The target is a UbiC transcription regulator-associated domain-containing protein from Paraburkholderia. Its site is a largely hydrophobic stretch of strands, bordered by a helical segment and a loop near the C-terminus.

Target sequence: MLCVRKTIWMDDAPIMHDTTYLSPDIGNEVVDEFGERFVVDALVRHSIHVTKTHLVIDAAPASAEVEEIFGIPNGYPMLRRLYRMVTSDPGITVYGVLQAPFDRLACTVDFP

The starting binder is a nanobody (VHH): EVQLVESGGGLVQAGGSLRLSCVASGITFIMPAMAWYRQPPGNERDWVATIFFDKLKYADSVKGRFTVSRDNAKNTLYLQMNSLEPEDTATYYCWDDLLLIWGQGTLVTVSS

The predicted pose of the binder on its target:
């Protein structure tokens, strides 16, 4: 598995940490495109179609690595978005974990 | 149901303008991590523009002509398209990189 890690900053403060795991068959030129672009952009440019996405939004205590990145206390509450993308190429799967301190990211839900 | 719905496409003469909308419903995140893509007839989907928190980026082919904006109160992403050219003819899709979903697309046809 190839692993890409990004810390996302706004106004000189870290707001999110994104970890993406990729099947090795995806190729180096696709991995090299993960700089400032979305993972989906790399998939689209290489004609790799996402056929199914599984997404979980949950909460968990911060790990030591995440605590250091964000400068937060031990076990600080994190909002997480976990995902798995199944693609048109059976050798290619993408997993990801996005984490943010609970007070820096939120979801909204609108009802009729 | 979590969905993105694009609208505002249509037929326009070269040199004209259109504004596309992408309305998010159901669960959404409060911080924008969204993009516009387009698929010309018989071709692959291409990246157009991204809004990623406080950062905006544009494909070279649309810089100075297209503007991305978002109305947070309405959960709506906009693409203002000016000085349209026949090569801008495509189905335009919005993408939400936190929810990992596509919209259904809206067709833009630019006649010479």
């Amino acid at each position: 598995m190839l692993c890409v890690r990004k810390t996302i900053w706004m106004d000189d403060a870290p707001i999110m940490h994104d970890t993406t795991y990729l099947s090795p068959d995806i190729g180096n030129e696709v991995v090299d495109e993960f700089g400032e672009r979305f993972v989906v952009d790399a998939l689209v440019r290489h004609s790799i179609h996402v056929t199914k996405t599984h997404l979980v939004i949950d909460a968990a205590p911060a790990s030591a690595e995440v605590e250091e990145i964000f400068g937060i206390p031990n076990g600080y509450p994190m909002l997480r978005r976990l995902y798995r993308m199944v693609t048109s190429d059976p050798g290619i799967t993408v997993y990801g974990v996005l984490q943010a301190p609970f007070d820096r990211l939120a979801c909204t839900v609108d009802f009729p | 149901e979590v969905q993105l719905v694009e609208s505002g496409g249509g037929l326009v003469q070269a040199g004209g303008s259109l504004r596309l909308s992408c309305v998010a419903s159901g669960i959404t995140f409060i911080m924008p991590a969204m993009a516009w893509y387009r698929q010309p007839p018989g071709n692959e989907r291409d990246w157009v523009a991204t809004i990623f928190f406080d950062k905006l980026k544009y494909a070279d082919s649309v810089k100075g002509r297209f503007t991305v904006s978002r109305d947070n109160a309405k959960n709506t992403l906009y693409l203002q398209m000016n000085s349209l050219e026949p090569e801008d003819t495509a189905t335009y899709y919005c993408w939400d990189d936190l929810l990992l979903i596509w919209g259904q697309g809206t067709l833009v046809t630019v006649s010479s």

Every structure and binding outcome described here comes from computational prediction, with none measured. Numbering is sequential along each chain, without an antibody scheme, and residues belong to the binder unless assigned to the target. Each variant is built on and compared with the reference, the best design up to that point.

## Variant 1: F29L

F29L in CDR1 is predicted to diminish binding. F29 rests against target I57, L105 and C107, whereas leucine finds no lasting contact, and the backbone hydrogen bond from G26 to target D110 also disappears. The larger ring is probably needed to reach this hydrophobic patch.

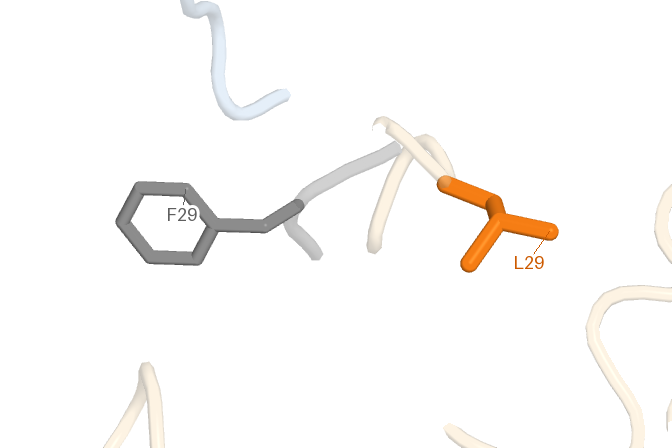
F29L, with the old binder overlaid on the new pose, has the old side chain in gray and the new in orange; target residues, blue in close-ups, are too distant to appear. Only one of the repeated predictions is pictured each time, with dashes for its possible hydrogen bonds; the text goes by what most predictions agree on, which may be fewer bonds.

## Variant 2: D97L and L100T

Together, D97L and L100T in CDR3 are predicted to destabilize the complex severely. In the reference, D97 meets target F38 and R81, while L100 lies against target T53, R81, Y83 and M85. The variant cannot be placed reliably, and the pairing obscures each mutation's share.

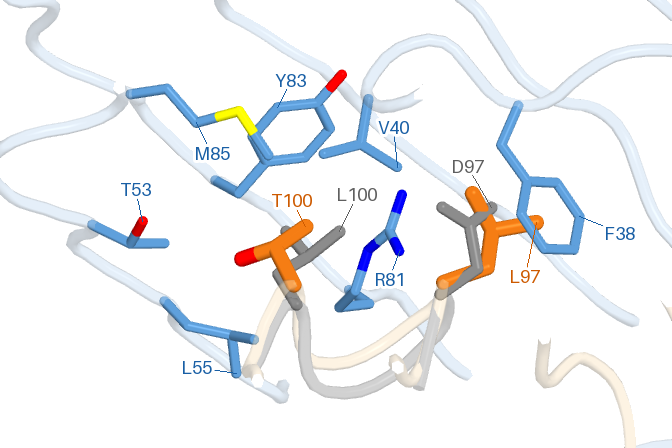
D97L and L100T, overlaid on the reference pose, near target F38, R81, Y83 and M85.

## Variant 3: D97T

With D97T alone, the nanobody is expected to be a much weaker binder. No dependable pose emerges. D97 hydrogen-bonds to target R81 through its backbone, which threonine could also do, so the loss may reflect a role for the aspartate side chain in shaping CDR3.

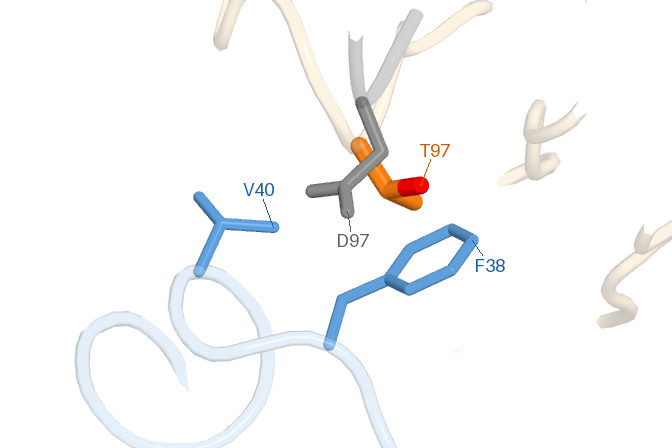
D97T, overlaid on the reference pose, beside target F38 and V40.

## Variant 4: D97L

D97L by itself is predicted to diminish binding sharply. The binding mode is again unresolved, so this mutation suffices for a loss like that of variant 2. Leucine is close to aspartate in shape, suggesting that charge or polarity matters here.

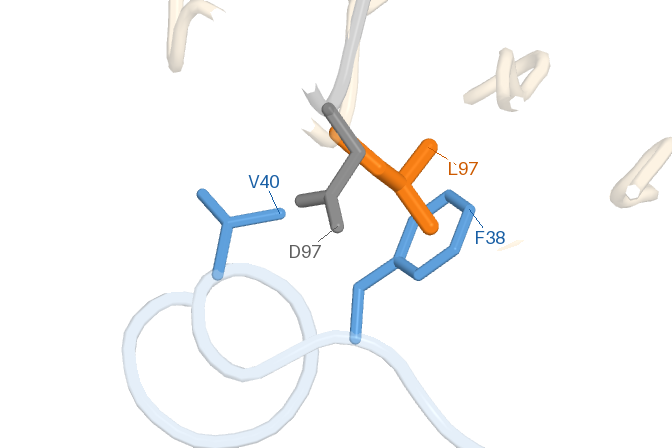
D97L, superimposed on the reference pose, with target F38 and V40.

## Variant 5: I27Y and A35F

The CDR1 pair I27Y and A35F is predicted to destabilize the complex greatly. I27 ordinarily touches target C107 and V109, and A35 sits against target F38. Either aromatic replacement might crowd its neighbors, but the uncertain pose cannot show which does.

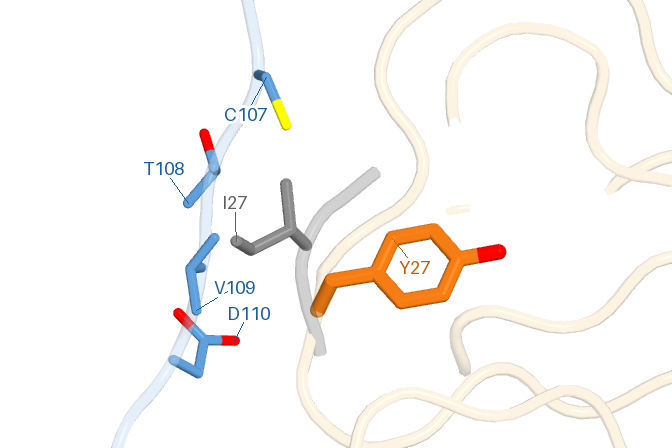
I27Y alongside target C107, T108, V109 and D110.

## Variant 6: P32I

P32I in CDR1 is predicted to boost binding and enters the reference. Proline makes no persistent contact, while isoleucine reaches target L105. A33 and Y37 pick up target F38 and V44 respectively, although I30 loses its hold on target A106. Added hydrophobic surface and a less constrained backbone may both contribute.

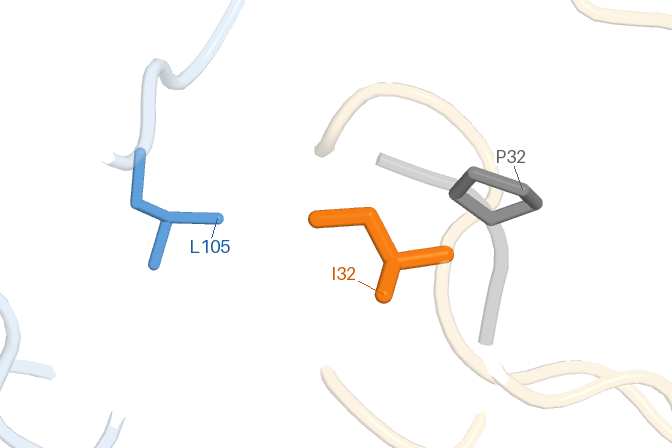
P32I next to target L105.

## Variant 7: L99I and L100F

Combining L99I and L100F in CDR3 is expected to give a far weaker binder. L99 only grazes target T53 and L55, but L100 nestles among target T53, R81, Y83 and M85. No credible pose results. Phenylalanine may be too bulky, or isoleucine's branching may distort the loop.

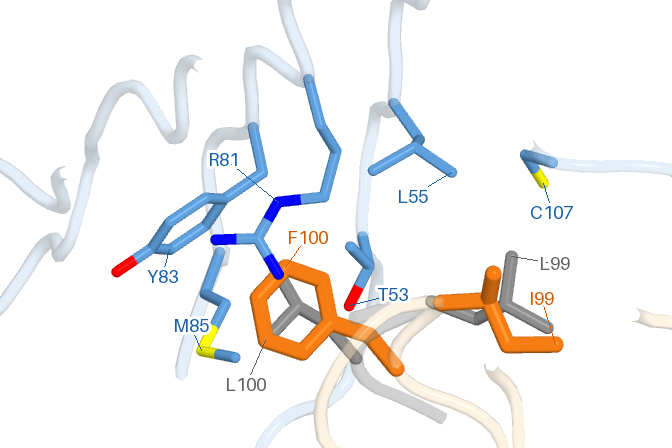
L99I and L100F among target T53, L55, R81, Y83 and M85.

## Variant 8: I30L

Predicted binding is essentially unchanged by I30L in CDR1, so I30 stays. Isoleucine now only brushes target A106 and T108, and leucine merely skims the latter. Such a marginal contact probably cannot discriminate between similar side chains.

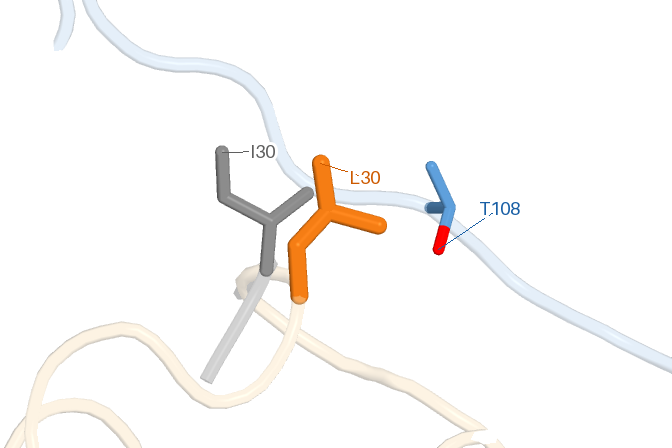
I30L beside target T108.

## Variant 9: F52N and K57Y

F52N and K57Y in CDR2 are jointly predicted to stabilize the complex, and both are carried forward. Position 52 trades packing against target I8, M16 and F38 for a hydrogen bond to the backbone of target G35. Y57 leans on target E36, which lysine hardly reaches, and bonds to the backbone of target F34. Polar groups may suit this accessible backbone, though neither mutation can be credited alone.

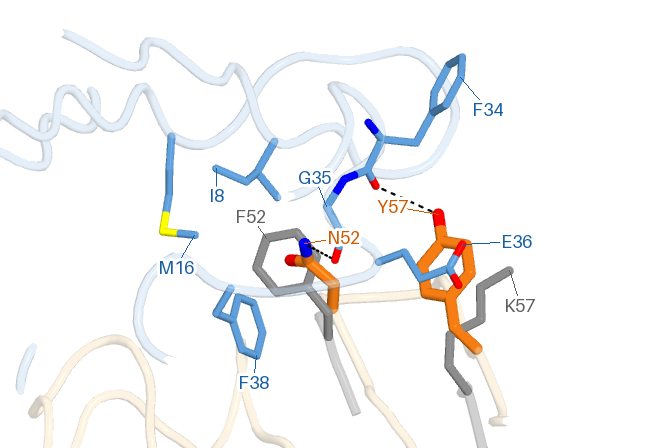
F52N and K57Y with target I8, M16, F34, G35, E36 and F38.

## Variant 10: L100P

L100P in CDR3 is predicted to leave stability about the same and is not kept. Proline retains target Y83 and M85 but gives up target T53 and R81, and D97 loses its hydrogen bond. New packing elsewhere, including F29 against target R81, may compensate.

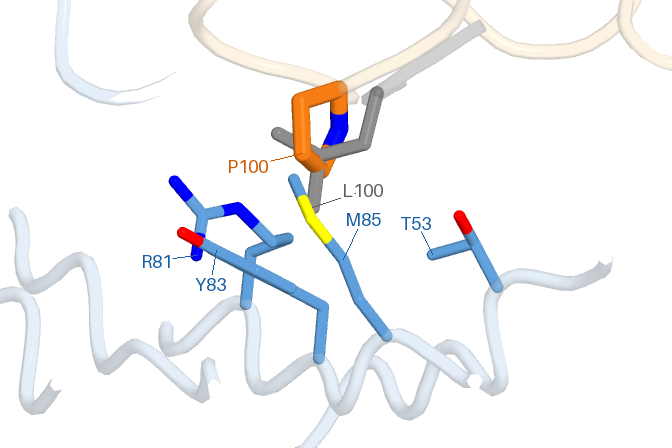
L100P near target T53, R81, Y83 and M85.

## Variant 11: N52H

The CDR2 mutation N52H is expected to yield a comparable binder, so asparagine remains. Histidine preserves the hydrogen bond to target G35 and adds packing against target I8 and F38, while framework W47 loses target E36. Either polar side chain seems adequate.

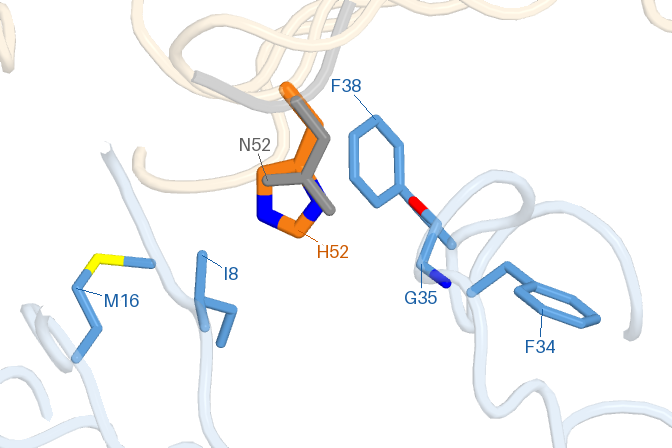
N52H among target I8, M16, F34, G35 and F38.

## Variant 12: A33V

A33V in CDR1 makes little difference to predicted binding and is set aside. Both residues contact target F38. With valine, W95 loses target M85 and L100 loses target T53, so the extra bulk appears to be accommodated without benefit.

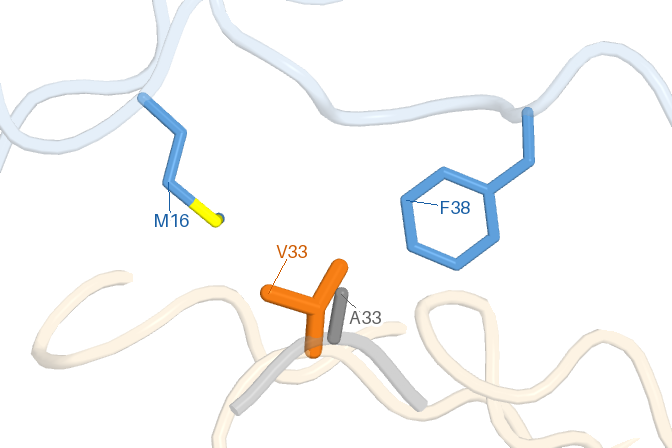
A33V beside target M16 and F38.

## Variant 13: T28W

The complex is predicted to be about as stable with T28W in CDR1, and threonine is retained. Tryptophan spreads over target T108 and D110, giving up one hydrogen bond to the former but keeping the backbone pairing. That pairing likely matters more than the side chain.

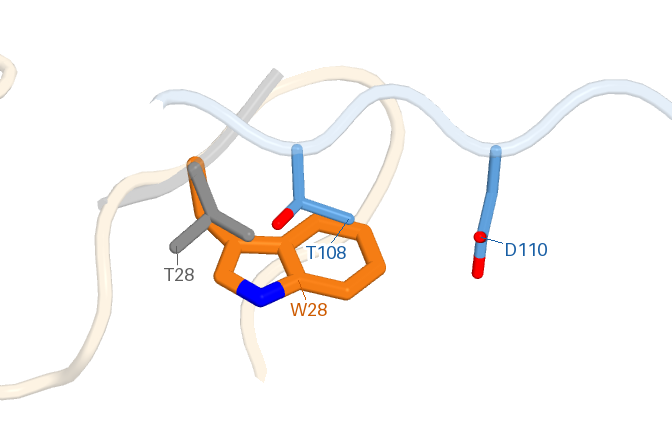
T28W with target T108 and D110.

## Variant 14: T50L and D97L

T50L in CDR2, combined with D97L in CDR3, is predicted to diminish binding drastically. Both original residues touch target F38, and T50 also hydrogen-bonds to the backbone of target E36. Although leucine removes the like-charge pairing of D97 with target D18, no trustworthy pose is found. D97L is damaging alone in variant 4, so the effect of T50L remains unknown.

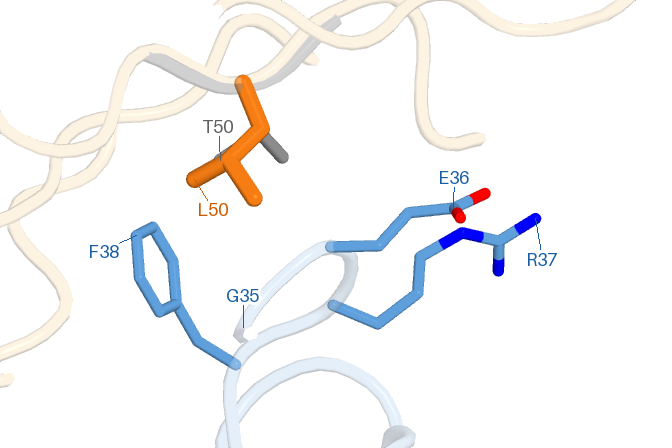
T50L, overlaid on the reference pose, near target G35, E36, R37 and F38.

## Variant 15: F53M and Y57N

The CDR2 mutations F53M and Y57N are expected to make a stronger binder, which becomes the reference. Methionine keeps the ring's contacts with target I8, M10 and I15. N57 still meets target E36 but lacks the bond to target F34. N52 exchanges its hydrogen bond for packing against target F38, and binder L98 gains target L98. These mixed changes do not clearly explain the gain.

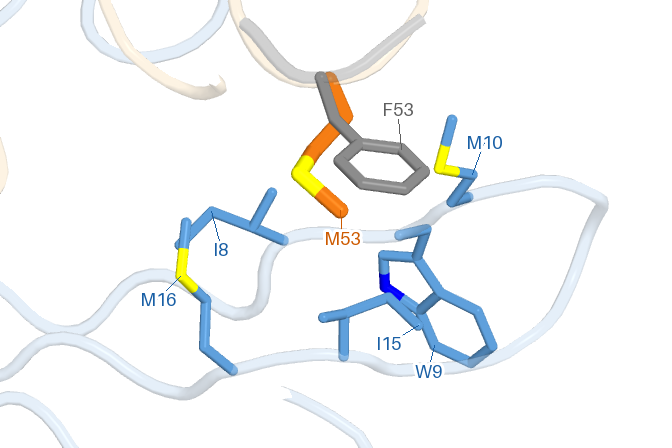
F53M among target I8, W9, M10, I15 and M16.

## Variant 16: L98W

L98W in CDR3 is predicted to destabilize the complex markedly. Tryptophan keeps target L98 and the backbone-mediated bond to target R81, but leaves target M16 to press against target R81 and L105. Meanwhile, F29 loses target L105 and I27 loses target C107, suggesting that the indole competes with CDR1 for space.

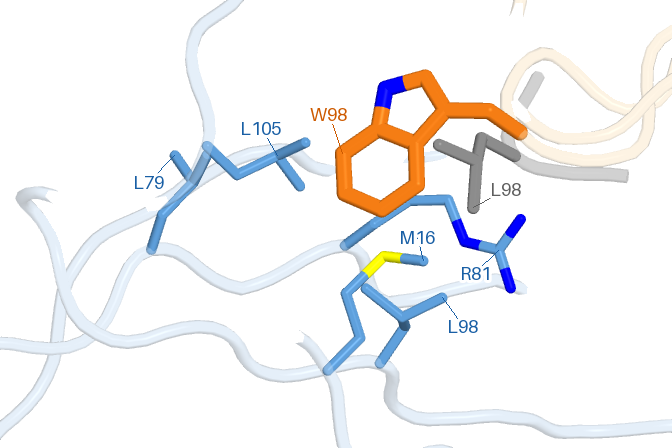
L98W with target M16, L79, R81, L98 and L105.

## Variant 17: M53G

M53G in CDR2 is predicted to boost binding and is adopted. Glycine surrenders most of methionine's contact with target I8, M10 and I15. However, D54 now forms a backbone-to-backbone hydrogen bond with target W9, and I32 reaches target I15. Removing the side chain plausibly lets the loop approach and pair with the strand.

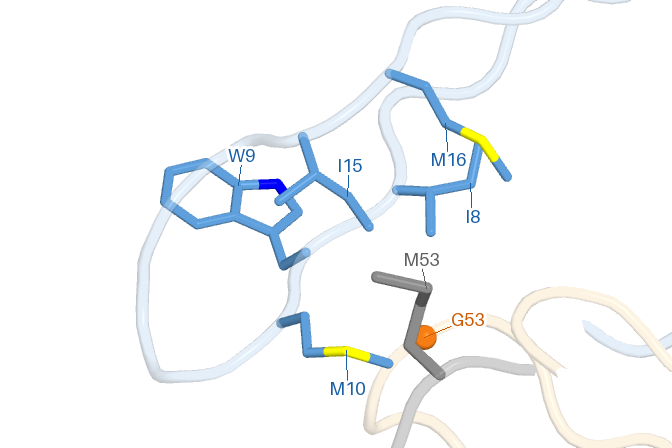
M53G near target I8, W9, M10, I15 and M16.

## Variant 18: W95R and L99Y

A much weaker binder is expected from W95R and L99Y in CDR3. W95 covers target F38, V40 and M85, whereas L99 scarcely meets target L55. Burying a charge in that hydrophobic patch is a plausible cause, but the mutations are not separated and the pose is unreliable.

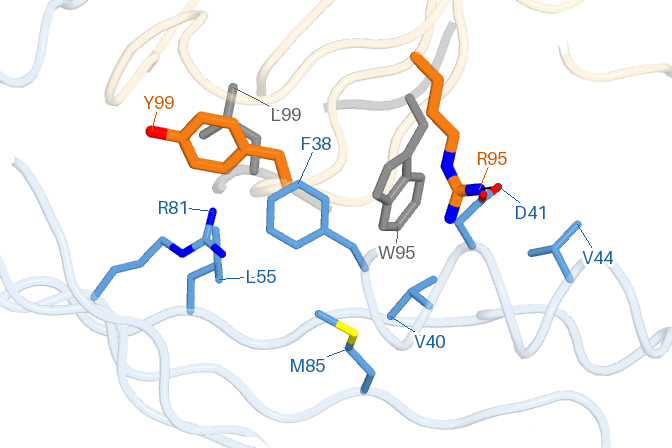
W95R and L99Y with target F38, V40, L55 and M85.

## Variant 19: G26S and M34N

G26S and M34N in CDR1 leave predicted binding roughly level, and neither is kept. Serine maintains the backbone hydrogen bond with target D110, and residue 34 only skirts target F38 in either form. Neither side chain appears to contribute much to the interface.

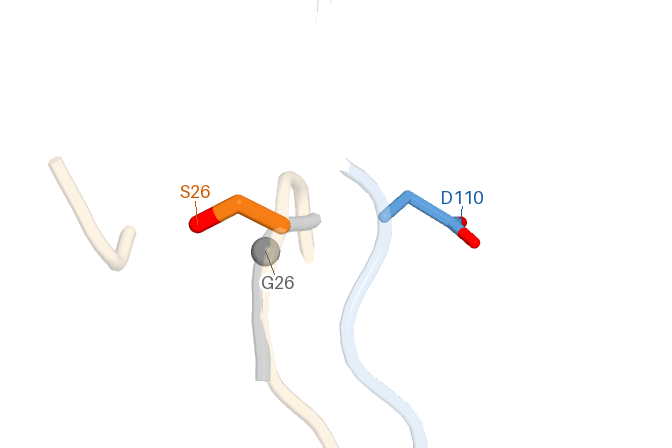
G26S next to target D110.

## The resulting design

The best design is variant 17, which carries P32I, F52N, F53G and K57N relative to the start. It is expected to be a far stronger binder than the starting nanobody, and its interface is modelled with confidence.

Final sequence: EVQLVESGGGLVQAGGSLRLSCVASGITFIMIAMAWYRQPPGNERDWVATINGDKLNYADSVKGRFTVSRDNAKNTLYLQMNSLEPEDTATYYCWDDLLLIWGQGTLVTVSS

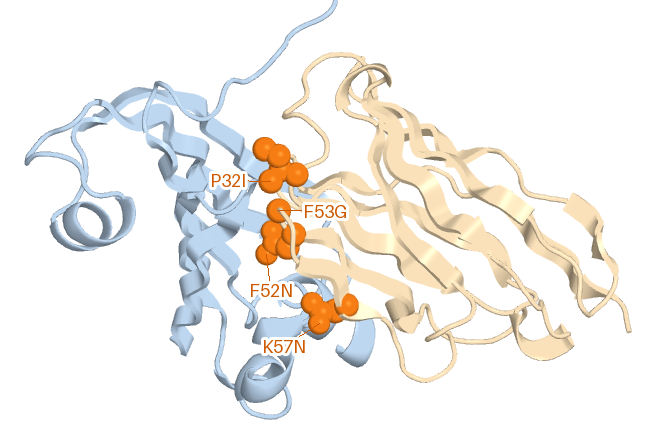
The final complex, with the target pale blue, the binder pale orange and side chains that differ from the start as orange spheres.

The predictions favor hydrophobic anchors in CDR1 and CDR3: an aromatic F29 against target I57, L105 and C107, an aliphatic I32 against target M10, I15 and M16, and W95 over target F38, V40 and M85. Leucine suits positions 98 and 100, with proline tolerated at 100. Position 97 favors aspartate despite nearby target D18. Framework Y37, W47 and W102 line the helical side and remain untested.

At the edges, the models favor backbone pairing, from G26 and T28 to target D110 and T108, and from D54 to target W9. Glycine is preferred at 53, with asparagine or histidine at 52, while the substitutions tried at 26, 28, 30, 33 and 34 make little difference. The predictions argue against leucine at 29, leucine or threonine at 97, and tryptophan at 98. On the less certain evidence of paired mutations, they also discourage a charge at 95 and aromatic bulk at 27, 35, 99 or 100.